Student: The target is a YcfA family protein from Bacteria candidate phyla: MPKPYPLRLLLRILKSKGFFFVSQTGSHAKYRKESTMTLTVIVPIHEKEITYGTFRSIVRQANLTKEDFNKK

The starting antibody Fv, numbered sequentially along each chain, is: VH: EVQLVESGGGLVQPGRSLRLSCTASGFTLSDFIMSWVRQAPGKGLEWVAEIDEFLGEIHTEYAESVKGRFTISRDDSKSIVYLQMNSLRTEDTALYYCTRQPFGYRPGGGGDDDDLFVWGKGTTVTVSS VL: DIQMTQSPSSVSASVGDRVTITCRASQSVYNNLNWYQQKPGKAPKLLIYAASRLQSGVPSRFSGSGSGTDFTLTISSLQPEDFASYFCQQLKDLPYTFGGGTKVEME

Computed backbone of the complex, before any changes:
């Protein structure tokens, strides 16, 4: 069984990469990172664990790499 | 240079099988999500299947129309992605594209010379009696 | 599945015209939307990603706008090489569905 992806881990990685909270609309929060291009990520916040598909969408929006999850 | 070259298409009767291959060059397969997209004659594009390896686990996903009949796999040592197509139907007739999707959009111009979403030229599968 | 409704299905236009193509998603895809150009006998080519970001090497006459459910691809001044089909694709959730396409033809 693939293990679920805890939202806390994803949020920690986003914050470590410079994303900050902007706003919340219902069950989803907006995070933003200012760089050469502004990156905006929409995160479901009422779920403790997310599916691989949702995880991938967030990773794509945030321009994360696979290496960001293997930092040691 | 990033390239994807599909092969293995052909004319087959309904109920038979084919295996498509996608030979990738210019990048490491495990860094990307690989997928198959098809286009029936005169029709739009349909996502078919994808494969990714993340945190030591293989993730595969399929369109409902092909679940149980098609299997996506890959051989990292040969840099080849496969689509095994069983129990073929006439509605599977299409041009099949191999695609590379980024894990995340690359910052700072990782796509300056290449598209972020890379497509091969396709291989044709015709299923008819 | 998230349905992508693309319109118009075709448009007849002349060089120099402003062309606008729309996609509507059956539910919010936020900014997870790509636009592709496809010429006959060729593979699709990425034009716009993340709803509004121009892929490197794509002419600036192409632009994308929108978020949520309503998205627009605009060609500000049509060139002869722009006569082609255009598709949107959502990448919010599997399966990653495409719009039905828009064929831009010479008038």
């Amino acid at each position: 069984m693939p293990k679920p992806y805890p939202l806390r881990l994803l949020l920690r990685i986003l914050k470590s990469k410079g994303f900050f909270f902007v706003s919340q609309t219902g069950s989803h929060a907006k995070y933003r990172k200012e760089s050469t291009m502004t990156l905006t990520v929409i995160v479901p916040i009422h779920e403790k664990e997310i599916t691989y598909g949702t995880f991938r969408s967030i990773v794509r929006q945030a321009n994360l790499t696979k290496e960001d999850f293997n930092k040691k | 240079e990033v390239q994807l070259v599909e092969s293995g298409g052909g004319l087959v009767q309904p109920g038979r099988s084919l295996r498509l291959s996608c030979t990738a060059s210019g990048f490491t397969l495990s860094d990307f999500i690989m997928s198959w997209v098809r286009q029936a004659p005169g029709k739009g594009l349909e996502w078919v299947a994808e494969i990714d390896e993340f945190l030591g686990e293989i993730h595969t996903e399929y369109a409902e129309s092909v679940k149980g009949r098609f299997t996506i796999s890959r051989d990292d040592s040969k840099s080849i992605v496969y689509l095994q197509m069983n129990s073929l139907r006439t509605e599977d007739t299409a041009l099949y594209y191999c695609t590379r999707q980024p894990f995340g959009y690359r910052p700072g111009g990782g796509g300056d010379d290449d598209d972020l979403f890379v497509w091969g030229k396709g291989t044709t599968v015709t299923v008819s009696s | 599945d998230i349905q992508m409704t693309q319109s118009p299905s075709s448009v007849s236009a002349s060089v120099g015209d402003r062309v606008t193509i729309t996609c509507r998603a059956s539910q919010s895809v936020y900014n997870n939307l790509n636009w592709y150009q496809q010429k006959p006998g060729k593979a699709p080519k990425l034009l716009i990603y993340a709803a509004s970001r121009l892929q490197s090497g794509v002419p600036s006459r192409f632009s994308g706008s929108g978020s949520g459910t309503d998205f627009t691809l605009t060609i500000s001044s049509l060139q002869p090489e722009d006569f082609a089909s255009y598709f949107c694709q959502q990448l919010k959730d599997l399966p990653y569905t495409f719009g039905g396409g828009t064929k831009v033809e010479m008038e």

Tutor: All structures and outcomes here are computed predictions, and none has been checked by experiment.

Student: My claim for the opening round is that light-chain p.Tyr49Asn binds better than the starting design, our reference. Agree or disagree?

Tutor: Disagree; it is predicted to bind worse, so Tyr49 stays. This framework tyrosine has no steady target contact, and with asparagine the complex cannot be placed reliably, so contacts don't explain the loss.

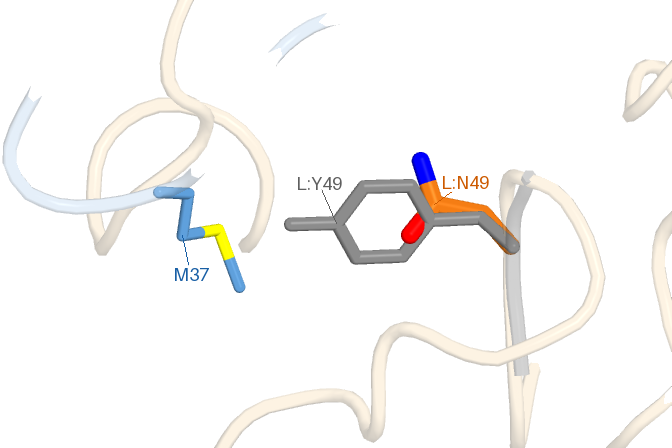
Light-chain p.Tyr49Asn is overlaid on the reference pose, with the old side chain gray, the new one orange and target Met37 blue. The close-ups each come from a single predicted structure, whose polar contacts are dashed; the description keeps to bonds found in a majority of the models.

Student: Should light-chain p.Leu94Phe be considered a gain-of-binding variant?

Tutor: Yes, it gains predicted binding and becomes the reference. Leu94 in CDR-L3 has no lasting contact, whereas phenylalanine rests against target Tyr52 and Gly53. The ring probably fills space beside the helix, where glycine leaves room. Light-chain Tyr96 also engages target Arg60, and heavy-chain Arg106 meets target Thr65, while heavy-chain Pro107 leaves target Asn63.

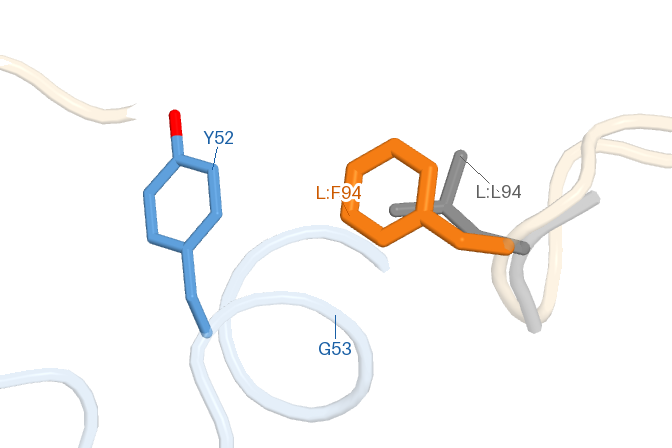
Light-chain p.Leu94Phe is shown with target Tyr52 and Gly53.

Student: Is heavy-chain p.Gln101Glu neutral as far as binding goes?

Tutor: Yes, it is predicted to be neutral, and the reference stands. This CDR-H3 position trades a hydrogen bond to target Arg60 for a salt bridge with target Arg56, while light-chain Asn32 loses its hydrogen bond to target Ser57. The changes may cancel.

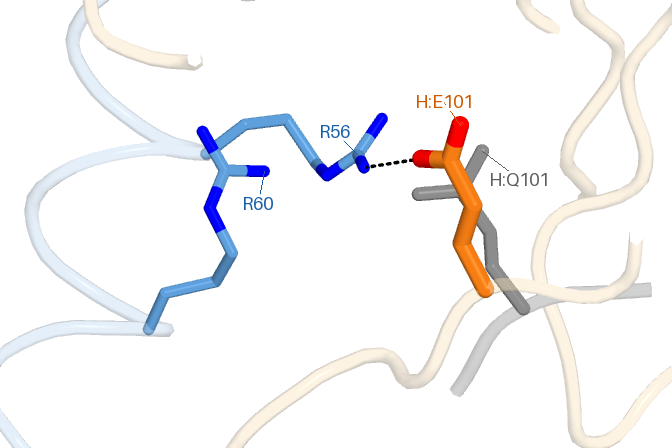
Heavy-chain p.Gln101Glu is shown with target Arg56 and Arg60.

Student: I only have budget for variants that improve binding. Does heavy-chain p.Gly108Ser qualify?

Tutor: It doesn't; predicted binding is flat. Neither residue at this CDR-H3 position keeps contact with the target, and glycine stays.

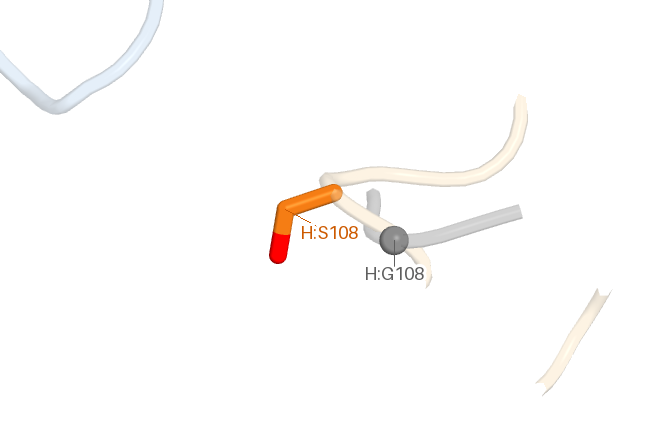
Heavy-chain p.Gly108Ser has no target residue near enough to draw.

Student: I claim heavy-chain p.Leu55Lys binds better than the reference. Do you agree?

Tutor: I agree; it is predicted to bind better and is carried forward. The contacts don't explain why. Both residues at this CDR-H2 position only graze target Tyr5 and Phe69, while heavy-chain Phe54 loses contact with target Lys66, and heavy-chain His59 with target Tyr5.

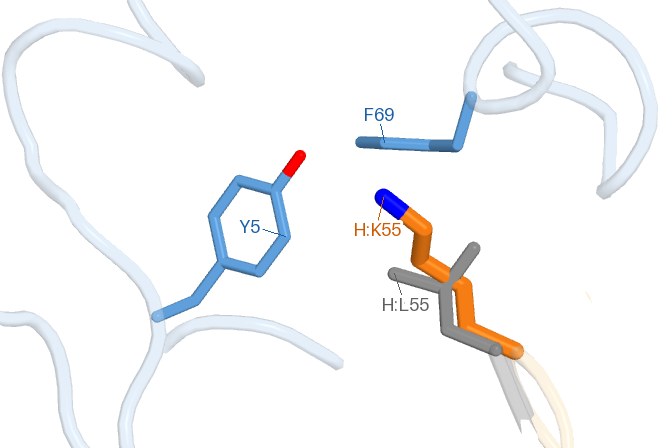
Heavy-chain p.Leu55Lys appears with target Tyr5 and Phe69.

Student: On this new reference, does heavy-chain p.Gln101Glu count as a gain of binding?

Tutor: No, modelled binding is neutral again, so glutamine stays. Here it only brushes target Arg56 and Arg60, while glutamate forms a salt bridge with that Arg56. The cost of stripping water from the charges may offset their attraction.

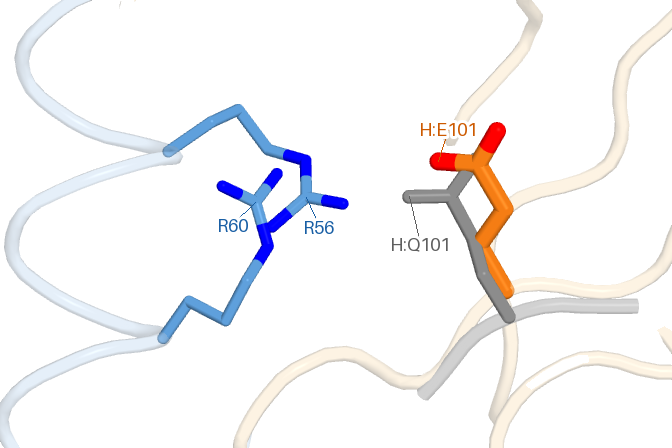
Heavy-chain p.Gln101Glu appears with target Arg56 and Arg60.

Student: Is light-chain p.Asn32Leu a neutral substitution?

Tutor: No, it is predicted to be highly beneficial and joins the reference. Asn32 in CDR-L1 lies against target Gln61, whereas leucine covers target Ser57, Arg60 and Gln61. A nonpolar side chain probably suits the carbon portions of these polar helix residues. Light-chain Tyr30 and Tyr96 gain packing against target Gln61 and Arg60 respectively, and heavy-chain Arg106 reaches target Asn63, though heavy-chain Phe103 leaves target Leu64.

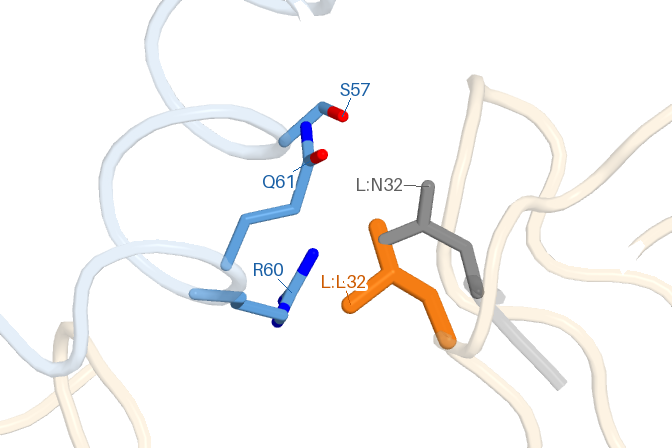
Light-chain p.Asn32Leu is drawn with target Ser57, Arg60 and Gln61.

Student: If I can only pay for improved binding, does light-chain p.Tyr30Arg qualify?

Tutor: It doesn't; predicted binding falls sharply, so tyrosine stays. Tyr30 in CDR-L1 leans on target Ile42 and Gln61, and arginine keeps only the former. The pose shifts, heavy-chain Lys55 loses a hydrogen bond it now makes to the backbone of target Phe69, and heavy-chain Phe103 leaves target Thr65 and Phe69. The ring may help seat the whole antibody.

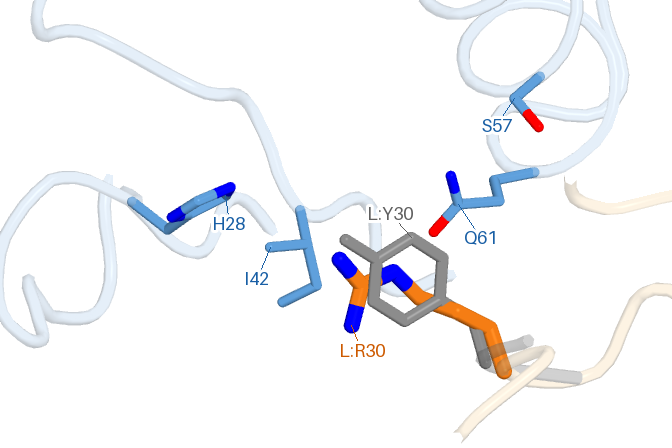
Light-chain p.Tyr30Arg is shown with target His28, Ile42, Ser57 and Gln61.

Student: This round's claim is that light-chain p.Lys92Tyr beats the reference. Agree or disagree?

Tutor: Disagree; it is predicted to bind far worse and is dropped. Lys92 in CDR-L3 skims target Gly53 and Ser57. Tyrosine presses against that serine, but light-chain Tyr30 loses target Gln61 and heavy-chain Arg106 loses target Asn63. The added bulk may unsettle more useful contacts.

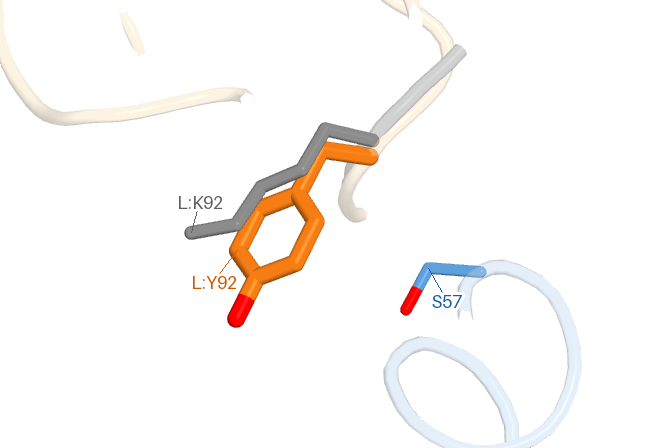
Light-chain p.Lys92Tyr appears with target Ser57.

Student: Should I call light-chain p.Leu91Phe a gain-of-binding variant?

Tutor: No, it loses predicted binding, so leucine stays. Both residues at this CDR-L3 position lie against target Arg60, but only leucine has the backbone hydrogen bond to it. Losing that bond may outweigh the new contacts of heavy-chain His59 with target Pro2 and heavy-chain Phe103 with target Arg56.

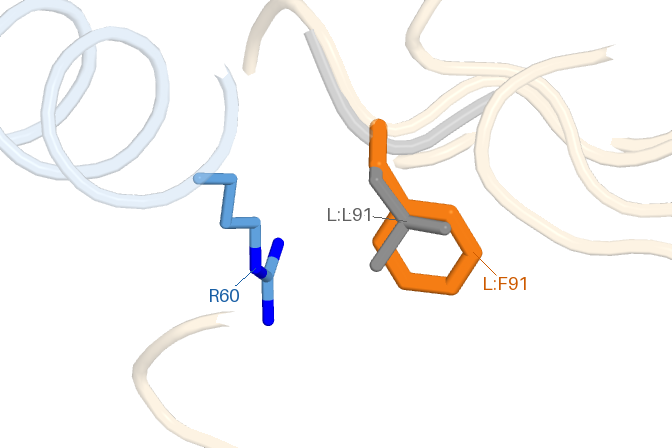
Light-chain p.Leu91Phe is drawn with target Arg60.

Student: Is heavy-chain p.Tyr105Ala neutral for binding?

Tutor: Yes, it is computed to be neutral and isn't kept. This CDR-H3 position exchanges packing against target Arg60 for a backbone hydrogen bond to target Asn63. Heavy-chain Glu50 loses its salt bridge with target Arg56, and heavy-chain Arg106 its packing against target Asn63, at no evident net cost.

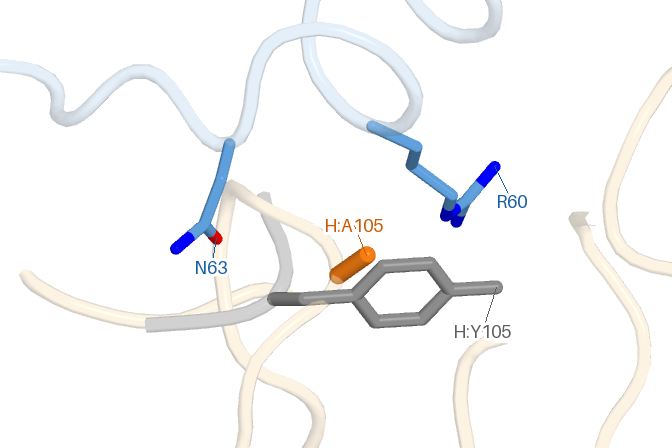
Heavy-chain p.Tyr105Ala is shown with target Arg60 and Asn63.

Student: Does heavy-chain p.Tyr105Phe earn a place in a budget reserved for improvements?

Tutor: It doesn't; expected binding is flat, and tyrosine stays. Either ring rests on target Arg60, suggesting the hydroxyl adds little. Heavy-chain Arg106 again loses its packing against target Asn63.

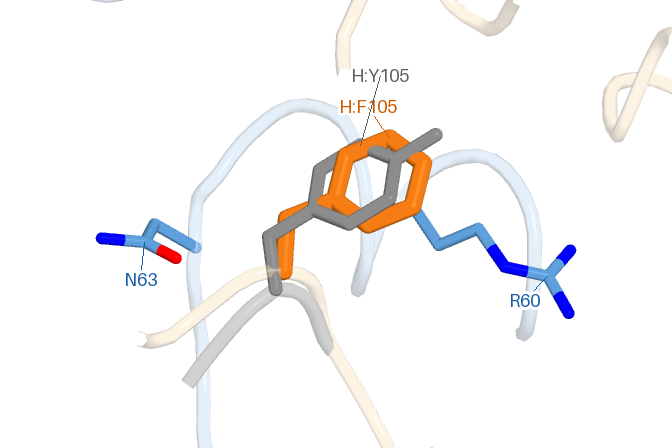
Heavy-chain p.Tyr105Phe appears with target Arg60 and Asn63.

Student: Suppose I claim that light-chain p.Phe94Leu binds better than the reference. Would you agree?

Tutor: I disagree; the reversion is predicted to bind worse, so phenylalanine stays. The ring covers target Tyr52 and Gly53, while leucine hardly reaches the glycine. Heavy-chain Phe54 gains contact with target Tyr52, and light-chain Lys92 a backbone hydrogen bond to target Ser57, apparently without compensating.

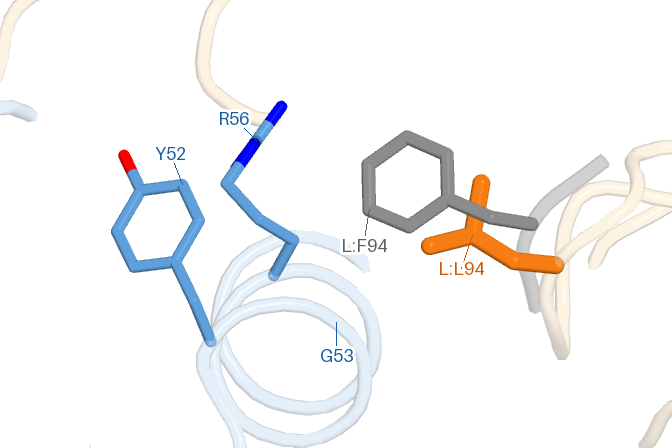
Light-chain p.Phe94Leu is drawn with target Tyr52, Gly53 and Arg56.

Student: Is heavy-chain p.Gly104Leu a gain-of-binding substitution?

Tutor: No, it loses a great deal of predicted binding, and glycine stays. Gly104 in CDR-H3 lightly touches target Val59, Arg60 and Leu64. The leucine variant has no dependable placement, so I can only infer that the loop lacks room for it or needs glycine's flexibility.

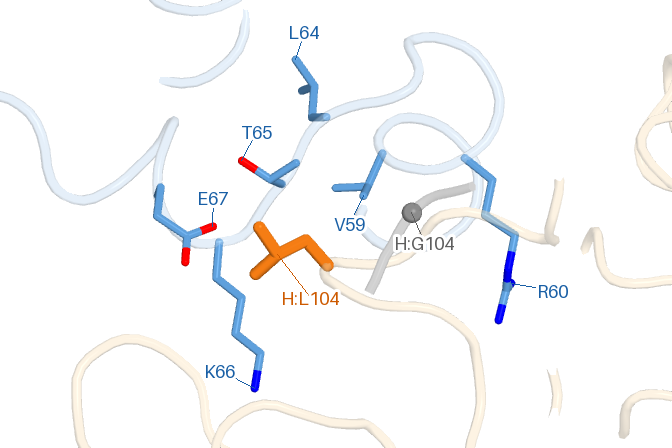
Heavy-chain p.Gly104Leu is overlaid on the reference pose beside target Val59, Arg60 and Leu64 through Glu67.

Student: Is heavy-chain p.Glu53Asp a neutral change?

Tutor: Yes, predicted binding is about equal, and glutamate stays. This CDR-H2 position keeps its backbone hydrogen bond to target Lys66, which presumably depends little on side-chain length.

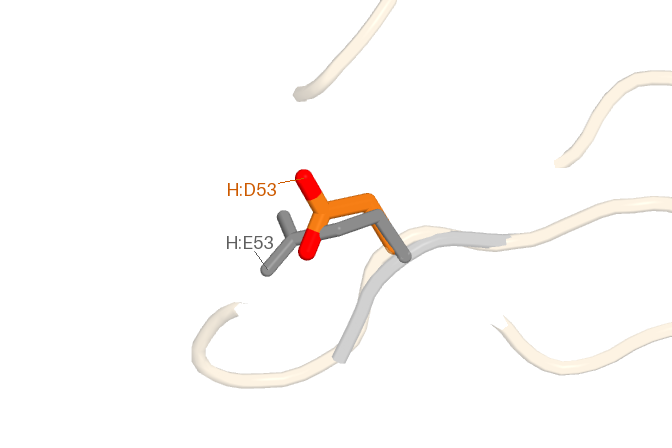
Heavy-chain p.Glu53Asp is shown with no target residue close enough to draw.

Student: With funds only for better binders, should I include heavy-chain p.Ile33Leu?

Tutor: No; modelled binding is flat, so isoleucine stays. Either isomer in CDR-H1 sits against target Arg56, although with leucine heavy-chain Glu50 loses its salt bridge to that arginine.

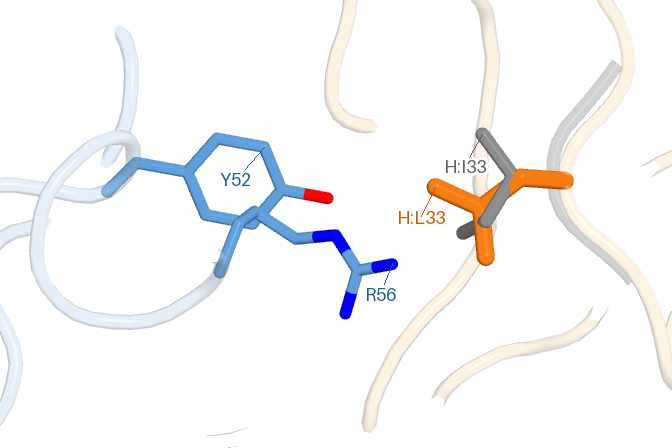
Heavy-chain p.Ile33Leu appears with target Tyr52 and Arg56.

Student: Which design comes out best overall?

Tutor: The one carrying light-chain p.Asn32Leu + p.Leu94Phe and heavy-chain p.Leu55Lys. It is predicted to bind far better than the start, with a confidently modelled interface: VH: EVQLVESGGGLVQPGRSLRLSCTASGFTLSDFIMSWVRQAPGKGLEWVAEIDEFKGEIHTEYAESVKGRFTISRDDSKSIVYLQMNSLRTEDTALYYCTRQPFGYRPGGGGDDDDLFVWGKGTTVTVSS VL: DIQMTQSPSSVSASVGDRVTITCRASQSVYNLLNWYQQKPGKAPKLLIYAASRLQSGVPSRFSGSGSGTDFTLTISSLQPEDFASYFCQQLKDFPYTFGGGTKVEME

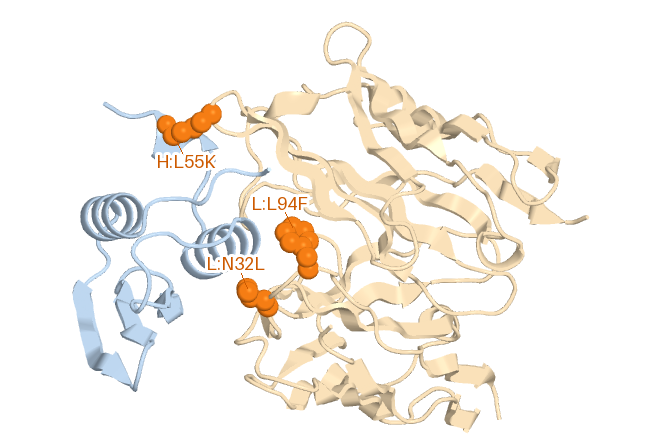
The final complex shows the target in pale blue and the binder in pale orange, with side chains that differ from the start as orange spheres.

Student: What does this target want from a binder?

Tutor: The predictions favor well-fitted nonpolar side chains along the target helix from Tyr52 to Gln61, above all light-chain Leu32, then the ring of light-chain Phe94. They also favor keeping light-chain Tyr30 against target Ile42 and Gln61, and light-chain Leu91 with its backbone hydrogen bond to target Arg60. Lysine is preferred to leucine at heavy-chain 55, for unclear reasons.

In the modelled interface, aromatic heavy-chain Phe54 and Phe103 also cover target Phe55 and Phe69, acidic heavy-chain Asp52 pairs with target Lys66, and light-chain Tyr96 bonds to target Arg60, though no round tests these positions.

The predictions argue most strongly against leucine at heavy-chain 104, arginine at light-chain 30 and tyrosine at light-chain 92, and also against phenylalanine at light-chain 91 and asparagine at light-chain 49. An extra salt bridge to target Arg56 brings no predicted gain, so on this positively charged helix, close fit seems to offer more than added negative charge.